The target is a nuclear transport factor 2 family protein from Alphaproteobacteria: MRHLLTAALFAPLLIAAAPAPDTDVRSAAKAFDQAQLSGDKAALERFLAQDFIIVRGSGKQVGREDFIAGWLTPGVTFEPLTIFDSVFVPLGPQAAIVGGRVELRGAENGKPFVERFHYSDVFAWRDGRWQVVFVQVTPTPAS

The starting design is a minibinder of 91 residues: PMSREGRDALRAEIRELLRALRSGELPIKEVRRRLERLIAGSGLSDSTQIRIRFVMNRASDDDADDFAYYVERVLRIVDEQQRRQEAELAQ

Structure prediction before any mutation:
Amino acid sequence: MRHLLTAALFAPLLIAAAPAPDTDVRSAAKAFDQAQLSGDKAALERFLAQDFIIVRGSGKQVGREDFIAGWLTPGVTFEPLTIFDSVFVPLGPQAAIVGGRVELRGAENGKPFVERFHYSDVFAWRDGRWQVVFVQVTPTPAS
Amino acid sequence: PMSREGRDALRAEIRELLRALRSGELPIKEVRRRLERLIAGSGLSDSTQIRIRFVMNRASDDDADDFAYYVERVLRIVDEQQRRQEAELAQ
Repeated sequence: MRHLLTAALFAPLLIAAAPAPDTDVRSAAKAFDQAQLSGDKAALERFLAQDFIIVRGSGKQVGREDFIAGWLTPGVTFEPLTIFDSVFVPLGPQAAIVGGRVELRGAENGKPFVERFHYSDVFAWRDGRWQVVFVQVTPTPAS
Repeated sequence: PMSREGRDALRAEIRELLRALRSGELPIKEVRRRLERLIAGSGLSDSTQIRIRFVMNRASDDDADDFAYYVERVLRIVDEQQRRQEAELAQ
């Protein structure tokens, strides 16, 4: 007496790979820094995720509008960043932390100033582009 | 250039504003107005005054704890200037 073999053939489930990032997150971070320094509102709105959060040195959590407004003060210009203690923490192919300790040099109506802080920007690949989902800033003392 | 006595008096005035803010004696907007006048009438350098304005532009006008944090940052900025000047005079 032979047993009947029932072969249950399962078609393999083909899960299409999500599109990989086609740009380096560090290039996106540099462009985001430039958008801040130049007060490019349209670029900032494109970089910031809809669910974006910043935690300021006070511990206050605010969103997109308050972050953008902080870079758009009339009469204020900024120099290229001087970045110390650069931070890069990859979180897989679609996310990273990019940051560093900075001296933010600028001028208000031609009169110079400097501010110092350590920043951490969290980037995520969403909707085919790098977006900034979270920023935290810690003011630092003068060296 | 601002004297040591002038800086000490400025810091004392800023500390009094911080106290009045935390006790609720003065509303945030009045503390901001008075702080701006103190800084503008001070002997602090133009660059230091601009830095203080930049810092205070982050402060909320509807959150006293947040605002107080930035007033404390102004105190530290004034202290930085005093320490820098004292180091220069010691040379």

The site lies mostly on the target's strands. One part combines the hydrophobic F78, L104 and F113 with the charged E108, K111 and E115, and another runs from R56 through the loop residues G57 and S58 to K60. The binder meets this surface with helix 3, helix 4 and the loop between them. Nothing here has been assayed: all structures and effects on binding are a model's predictions. Each variant is made from, and compared with, the best design so far, called the parent sequence.

R58Q, in helix 3 of the binder, weakens the modelled interaction. The arginine lies against target R56 and G70, with a hydrogen bond to the G70 backbone and another from its own backbone to R56. Glutamine is shorter and may not reach G70, although the variant is not placed reliably enough to tell. The starting design remains the parent sequence.

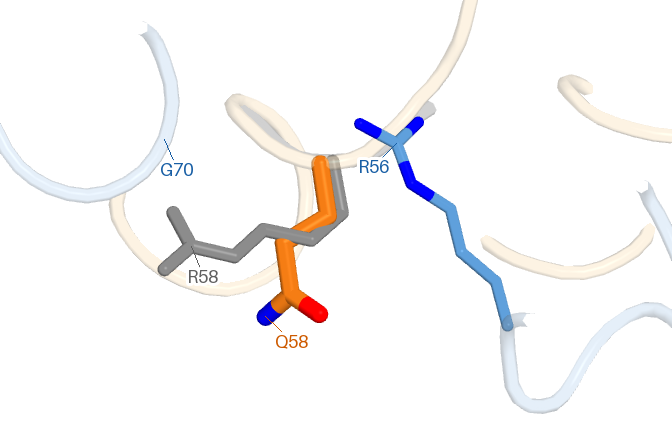
R58Q is shown with the old side chain in gray, the new one in orange, and target R56 and G70 in blue. Dashes in these pictures mark polar contacts in a single prediction; a bond that most other predictions lack is treated as absent in the text.

With Y69T/R73E, both in helix 4, the modelled interaction becomes far weaker. In the parent sequence, Y69 covers target G57 and S58, while R73 forms a salt bridge with target E115 and touches P139. The variant has no dependable placement. A smaller residue over the loop and a negative charge facing E115 could each be costly, but the pair does not separate them, and neither is kept.

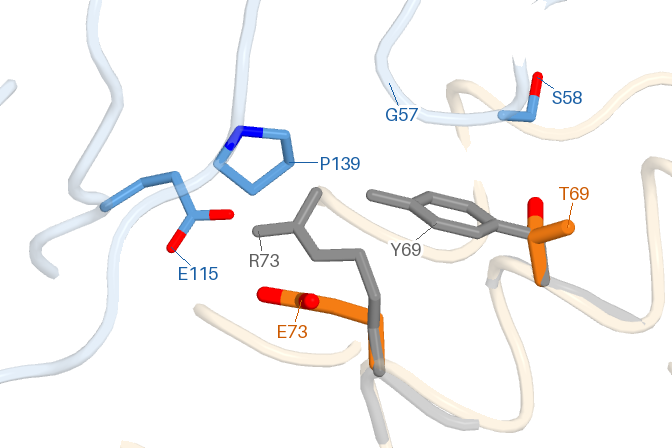
Y69T/R73E is laid onto the parent sequence's pose, beside target G57, S58, E115 and P139.

V55R makes the modelled interaction much weaker and is dropped. This helix 3 valine only grazes target E115, so an arginine might seem well placed to add a salt bridge. The model, however, cannot settle on a bound arrangement. One possibility is that a long, charged side chain does not fit the space the valine occupies and disturbs the seating of the helix.

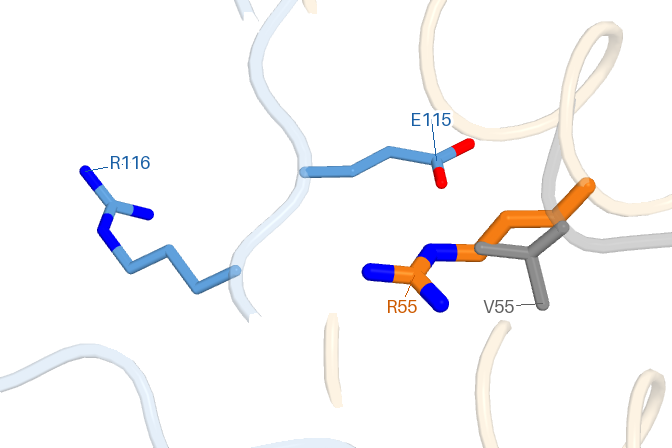
V55R is shown near target E115 and R116.

I50A, also in helix 3, strengthens the modelled interaction. The isoleucine rests against target E108, K111 and F113, and alanine keeps the contacts with K111 and F113. Elsewhere, binder S47 gains a hydrogen bond to the backbone of target P112, and binder R53 now lies against E108. The smaller side chain probably lets the helix settle closer to the strand, so that its neighbors engage. I50A enters the parent sequence.

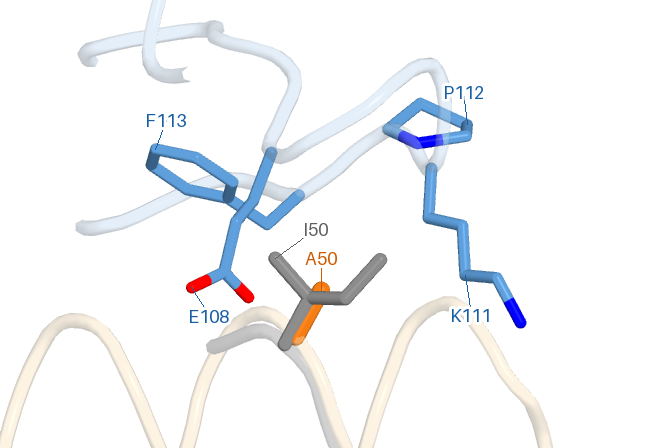
I50A is shown with target E108, K111, P112 and F113.

When R58Q is made on the parent sequence carrying A50, the modelled interaction gets far weaker. Here too the arginine touches target G70 and hydrogen bonds to its backbone, while the binder's main chain bonds to target R56. The glutamine variant cannot be positioned with confidence, so loss of the G70 contact is only a possible cause. R58 stays.

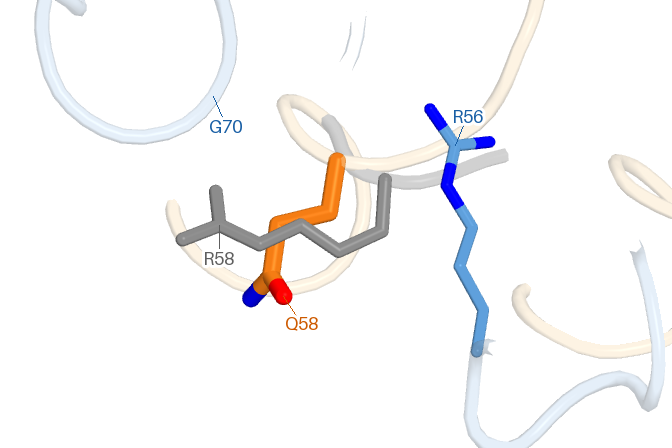
R58Q is shown in the A50 background, with target R56 and G70.

N57R gives a stronger modelled interaction. The helix 3 asparagine scarcely reaches target T73, whereas arginine lies against T73 and forms a salt bridge with target E108. Length and charge both seem useful here: the aliphatic stem supplies contact surface, and the positive tip joins binder R53 at the same glutamate. The change is carried forward with I50A.

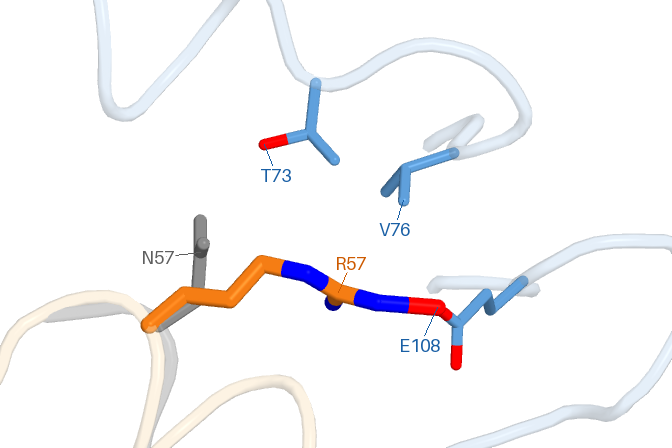
N57R is shown with target T73, V76 and E108.

The modelled interaction weakens with D66E, in helix 4. The aspartate hydrogen bonds to target S58 and rests against K60. Glutamate keeps these contacts, lies against S58 and adds salt bridges to target R56 and K60. Binder D62 also pairs with K60, binder S60 trades its packing against K60 for a hydrogen bond, and binder Y69 bonds to the backbone of target G57. These gains do not explain the outcome, though exposed salt bridges often repay little of their cost in lost water and flexibility. D66 is retained.

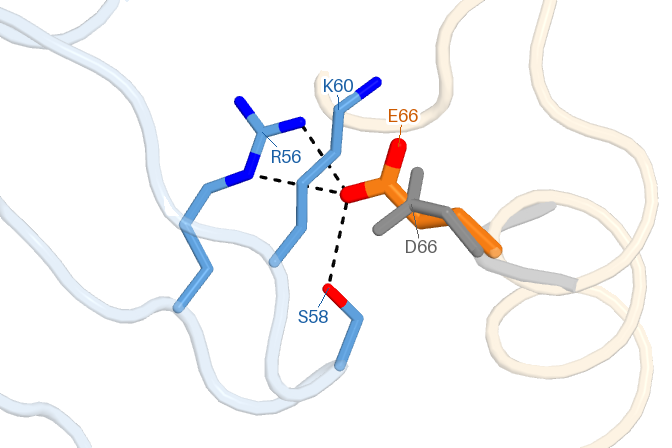
D66E is shown with target R56, S58 and K60.

F54S weakens the modelled interaction greatly. From helix 3, the phenylalanine sits among target F78, L104, F113 and E115, forming the main hydrophobic contact of the interface. Serine is small and polar and would presumably leave this patch uncovered. No reliable complex is predicted for the variant, and the parent sequence keeps F54.

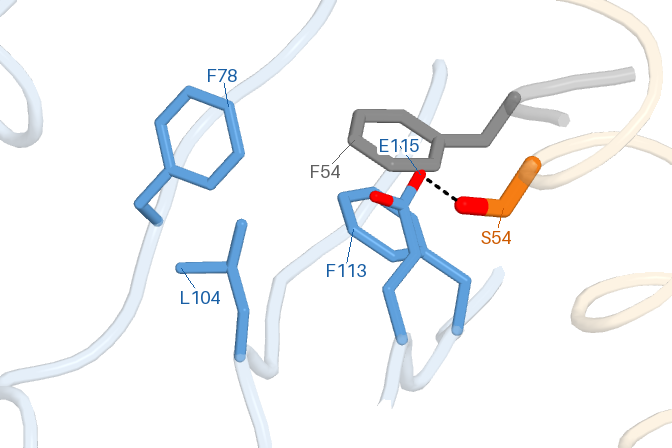
F54S is shown with target F78, L104, F113 and E115.

Y69F, which removes a hydroxyl group from helix 4, leaves the modelled interaction weaker. Like the tyrosine, phenylalanine covers target G57 and S58, and it also reaches P139. The contacts therefore offer no clear reason for the decline. The hydroxyl may suit the polar backbone of this target loop better than a bare ring does. The change is not kept.

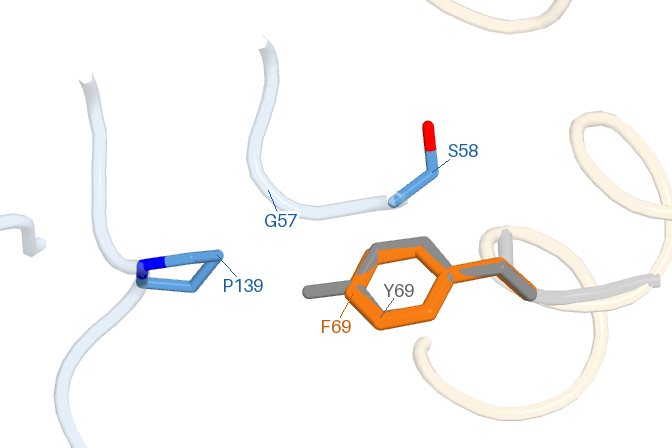
Y69F is shown with target G57, S58 and P139.

With R51H, in helix 3, the modelled interaction gets stronger. The arginine touches target V114, hydrogen bonds to its backbone and pairs with E115, but it also sits near the positive charge of target R116. Histidine preserves the V114 contacts, hydrogen bonds to E115 and lies against F113, while binder F54 loses touch with target L104. A compact, largely neutral ring plausibly keeps the useful polar bonds while relieving repulsion from R116. H51 joins the parent sequence.

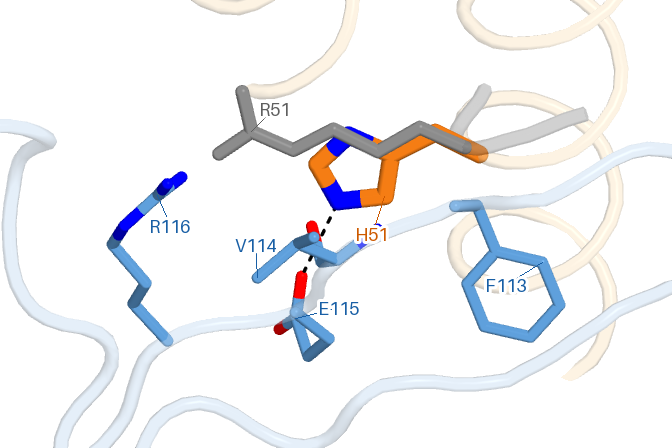
R51H is shown with target F113, V114, E115 and R116.

F54L/R58M produces a far weaker modelled interaction and is set aside. In the parent sequence, F54 contacts target F78, F113 and E115, and R58 engages target R56 and the G70 backbone. Both replacements in helix 3 are hydrophobic, but leucine lacks the broad aromatic face and methionine cannot donate a side-chain hydrogen bond. The variant's placement is uncertain, and the loss cannot be assigned to either change alone.

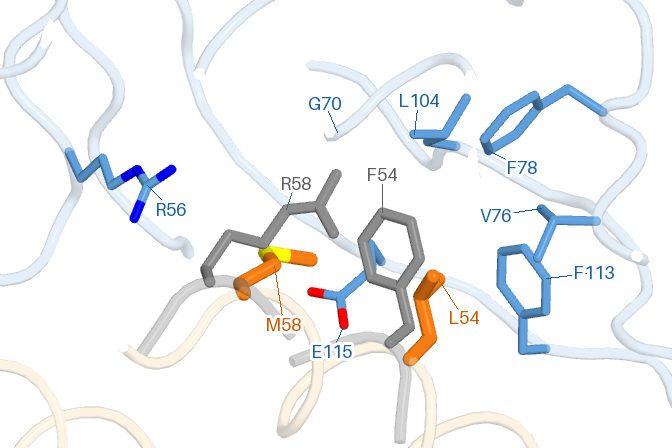
F54L/R58M is shown with target R56, G70, V76, F78, L104, F113 and E115.

R53P makes the modelled interaction weaker. The arginine lies along target E108 and forms a salt bridge with it, whereas proline hardly reaches that residue. Proline also lacks the backbone amide hydrogen that a helix normally uses, so strain in helix 3 may add to the cost of the missing charge pair. R53 remains in the parent sequence.

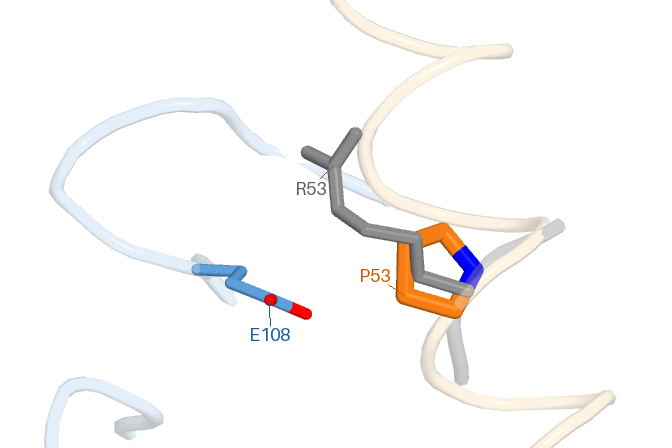
R53P is shown beside target E108.

R7F/R58Q strengthens the modelled interaction, and both changes are carried forward. Position 7, in helix 1, has no lasting contact with the target as either residue. Q58 keeps the main-chain hydrogen bond to target R56 but gives up the arginine's packing against R56 and its bond to target G70, so the contacts do not account for the gain. R58Q alone is unfavorable in the earlier backgrounds. The difference could come from an effect of F7 within the binder or from the intervening N57R and R51H, and no variant distinguishes these possibilities.

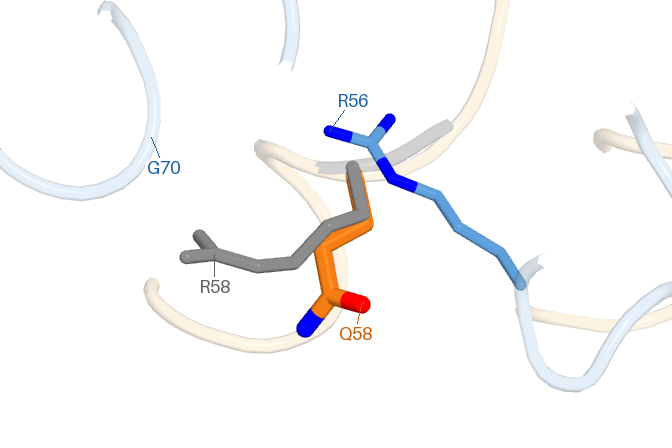
The R58Q change of R7F/R58Q is shown with target R56 and G70.

After A50Y, the modelled interaction is much weaker. The alanine fits against target K111 and F113, while the tyrosine variant yields no trustworthy bound structure. Given that alanine also outperforms isoleucine, the likely cause is crowding, with a large ring holding helix 3 away from the strand. The parent sequence keeps A50.

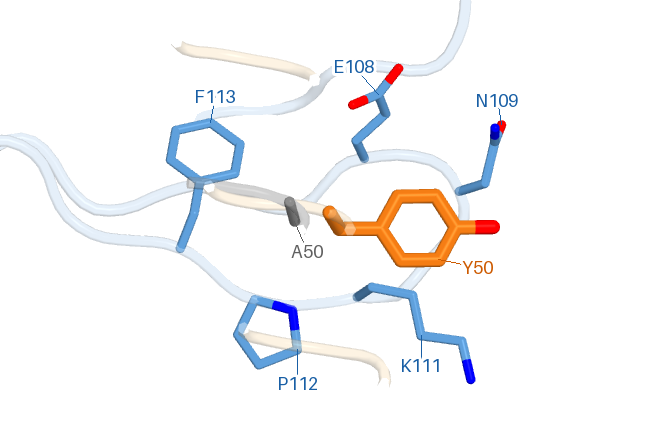
A50Y is shown with target E108, N109, K111, P112 and F113.

R37A leaves the modelled interaction about the same. The position is in helix 2, and neither arginine nor alanine makes a persistent contact with the target. Indifference to such a change in size and charge is consistent with a residue outside the interface. The parent sequence is unchanged.

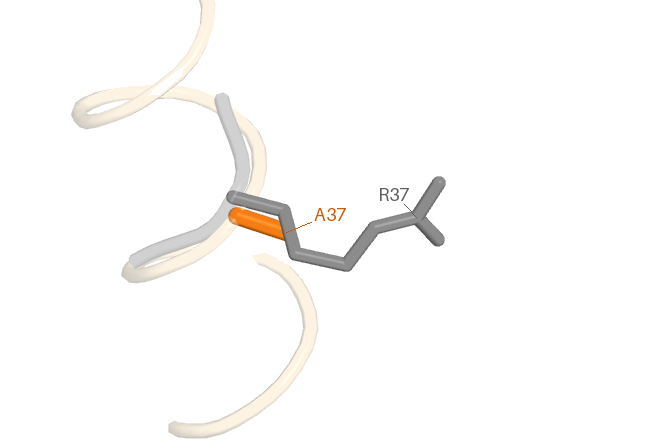
R37A is shown with no target residue close enough to be drawn.

A50G sharply weakens the modelled interaction and is rejected. Where the alanine methyl group meets target K111 and F113, glycine only brushes P112 and F113. The contacts that appeared with I50A also disappear: binder S47 no longer bonds to the P112 backbone, and binder R53 no longer lies against target E108. The position seems to need a small side chain to seat the helix, and glycine's flexibility may loosen the helix as well.

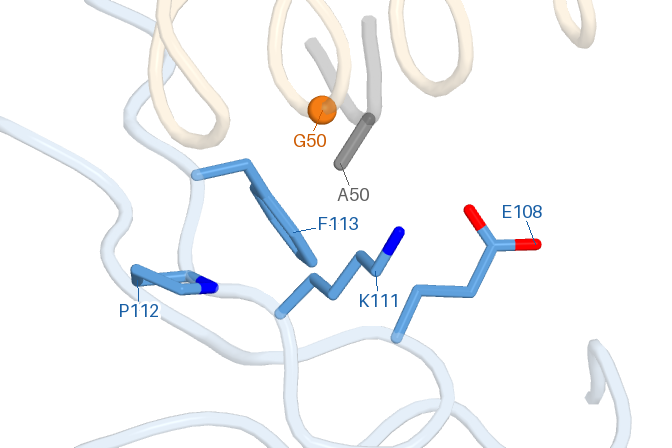
A50G is shown with target E108, K111, P112 and F113.

The modelled interaction is essentially unchanged by Y70N, in helix 4. The tyrosine touches target S58, and asparagine has no consistent partner on the target. Binder D66, however, gains contact with S58, and binder R73 with target P139. The tyrosine's contact may be minor, or these neighbors may compensate for its loss. The parent sequence retains Y70.

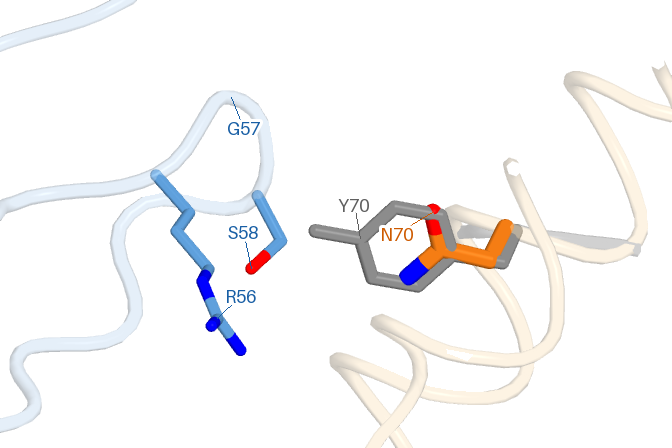
Y70N is shown with target R56, G57 and S58.

R73M results in a weaker modelled interaction and is not adopted. The helix 4 arginine forms a salt bridge with target E115, which methionine only skims, and binder A50 also loses its contact with target F113. Because methionine keeps much of the length but none of the charge, the result suggests that the charge matters. This agrees with the outcome of Y69T/R73E, although that variant does not isolate position 73.

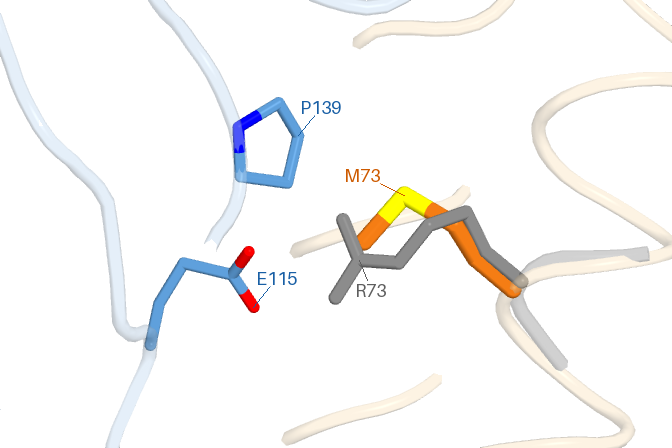
R73M is shown with target E115 and P139.

The best design overall carries R7F/I50A/R51H/N57R/R58Q. Its modelled interaction is far stronger than that of the starting design, and its interface is predicted with confidence.

Its sequence is: PMSREGFDALRAEIRELLRALRSGELPIKEVRRRLERLIAGSGLSDSTQAHIRFVMRQASDDDADDFAYYVERVLRIVDEQQRRQEAELAQ

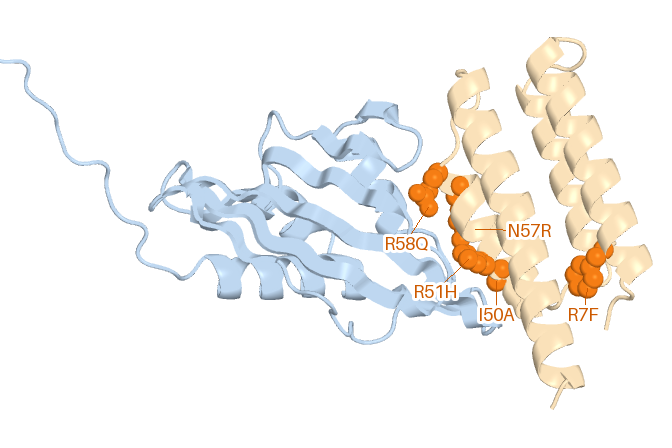
The whole final complex is shown with the target in pale blue, the binder in pale orange and the side chains that differ from the start as orange spheres.

Against this target, the predictions favor a binder whose helix 3 sits close along the target strand from K111 to E115. Binder position 50 does best with alanine, since isoleucine and tyrosine appear too large and glycine too small. Position 54 favors phenylalanine over the target's F78 and F113. At position 51, histidine bonds to target V114 and E115 and is preferred to an arginine near target R116. Arginines at binder positions 53 and 57 pair with target E108. The preference at position 58 depends on context, as glutamine is favored only together with F7 in the later background.

On helix 4, the predictions favor aspartate at 66 and tyrosine at 69 against the target segment from G57 to K60, and arginine at 73 opposite target E115. Binder positions 37 and 70 tolerate the changes tried. The things to avoid are arginine at 55, proline at 53, a small polar residue at 54, and removal of the positive charges at 53 and 73. Additional contacts alone are a poor guide to predicted binding, which appears to depend more on side chains that fit the available space and on charges that suit their surroundings.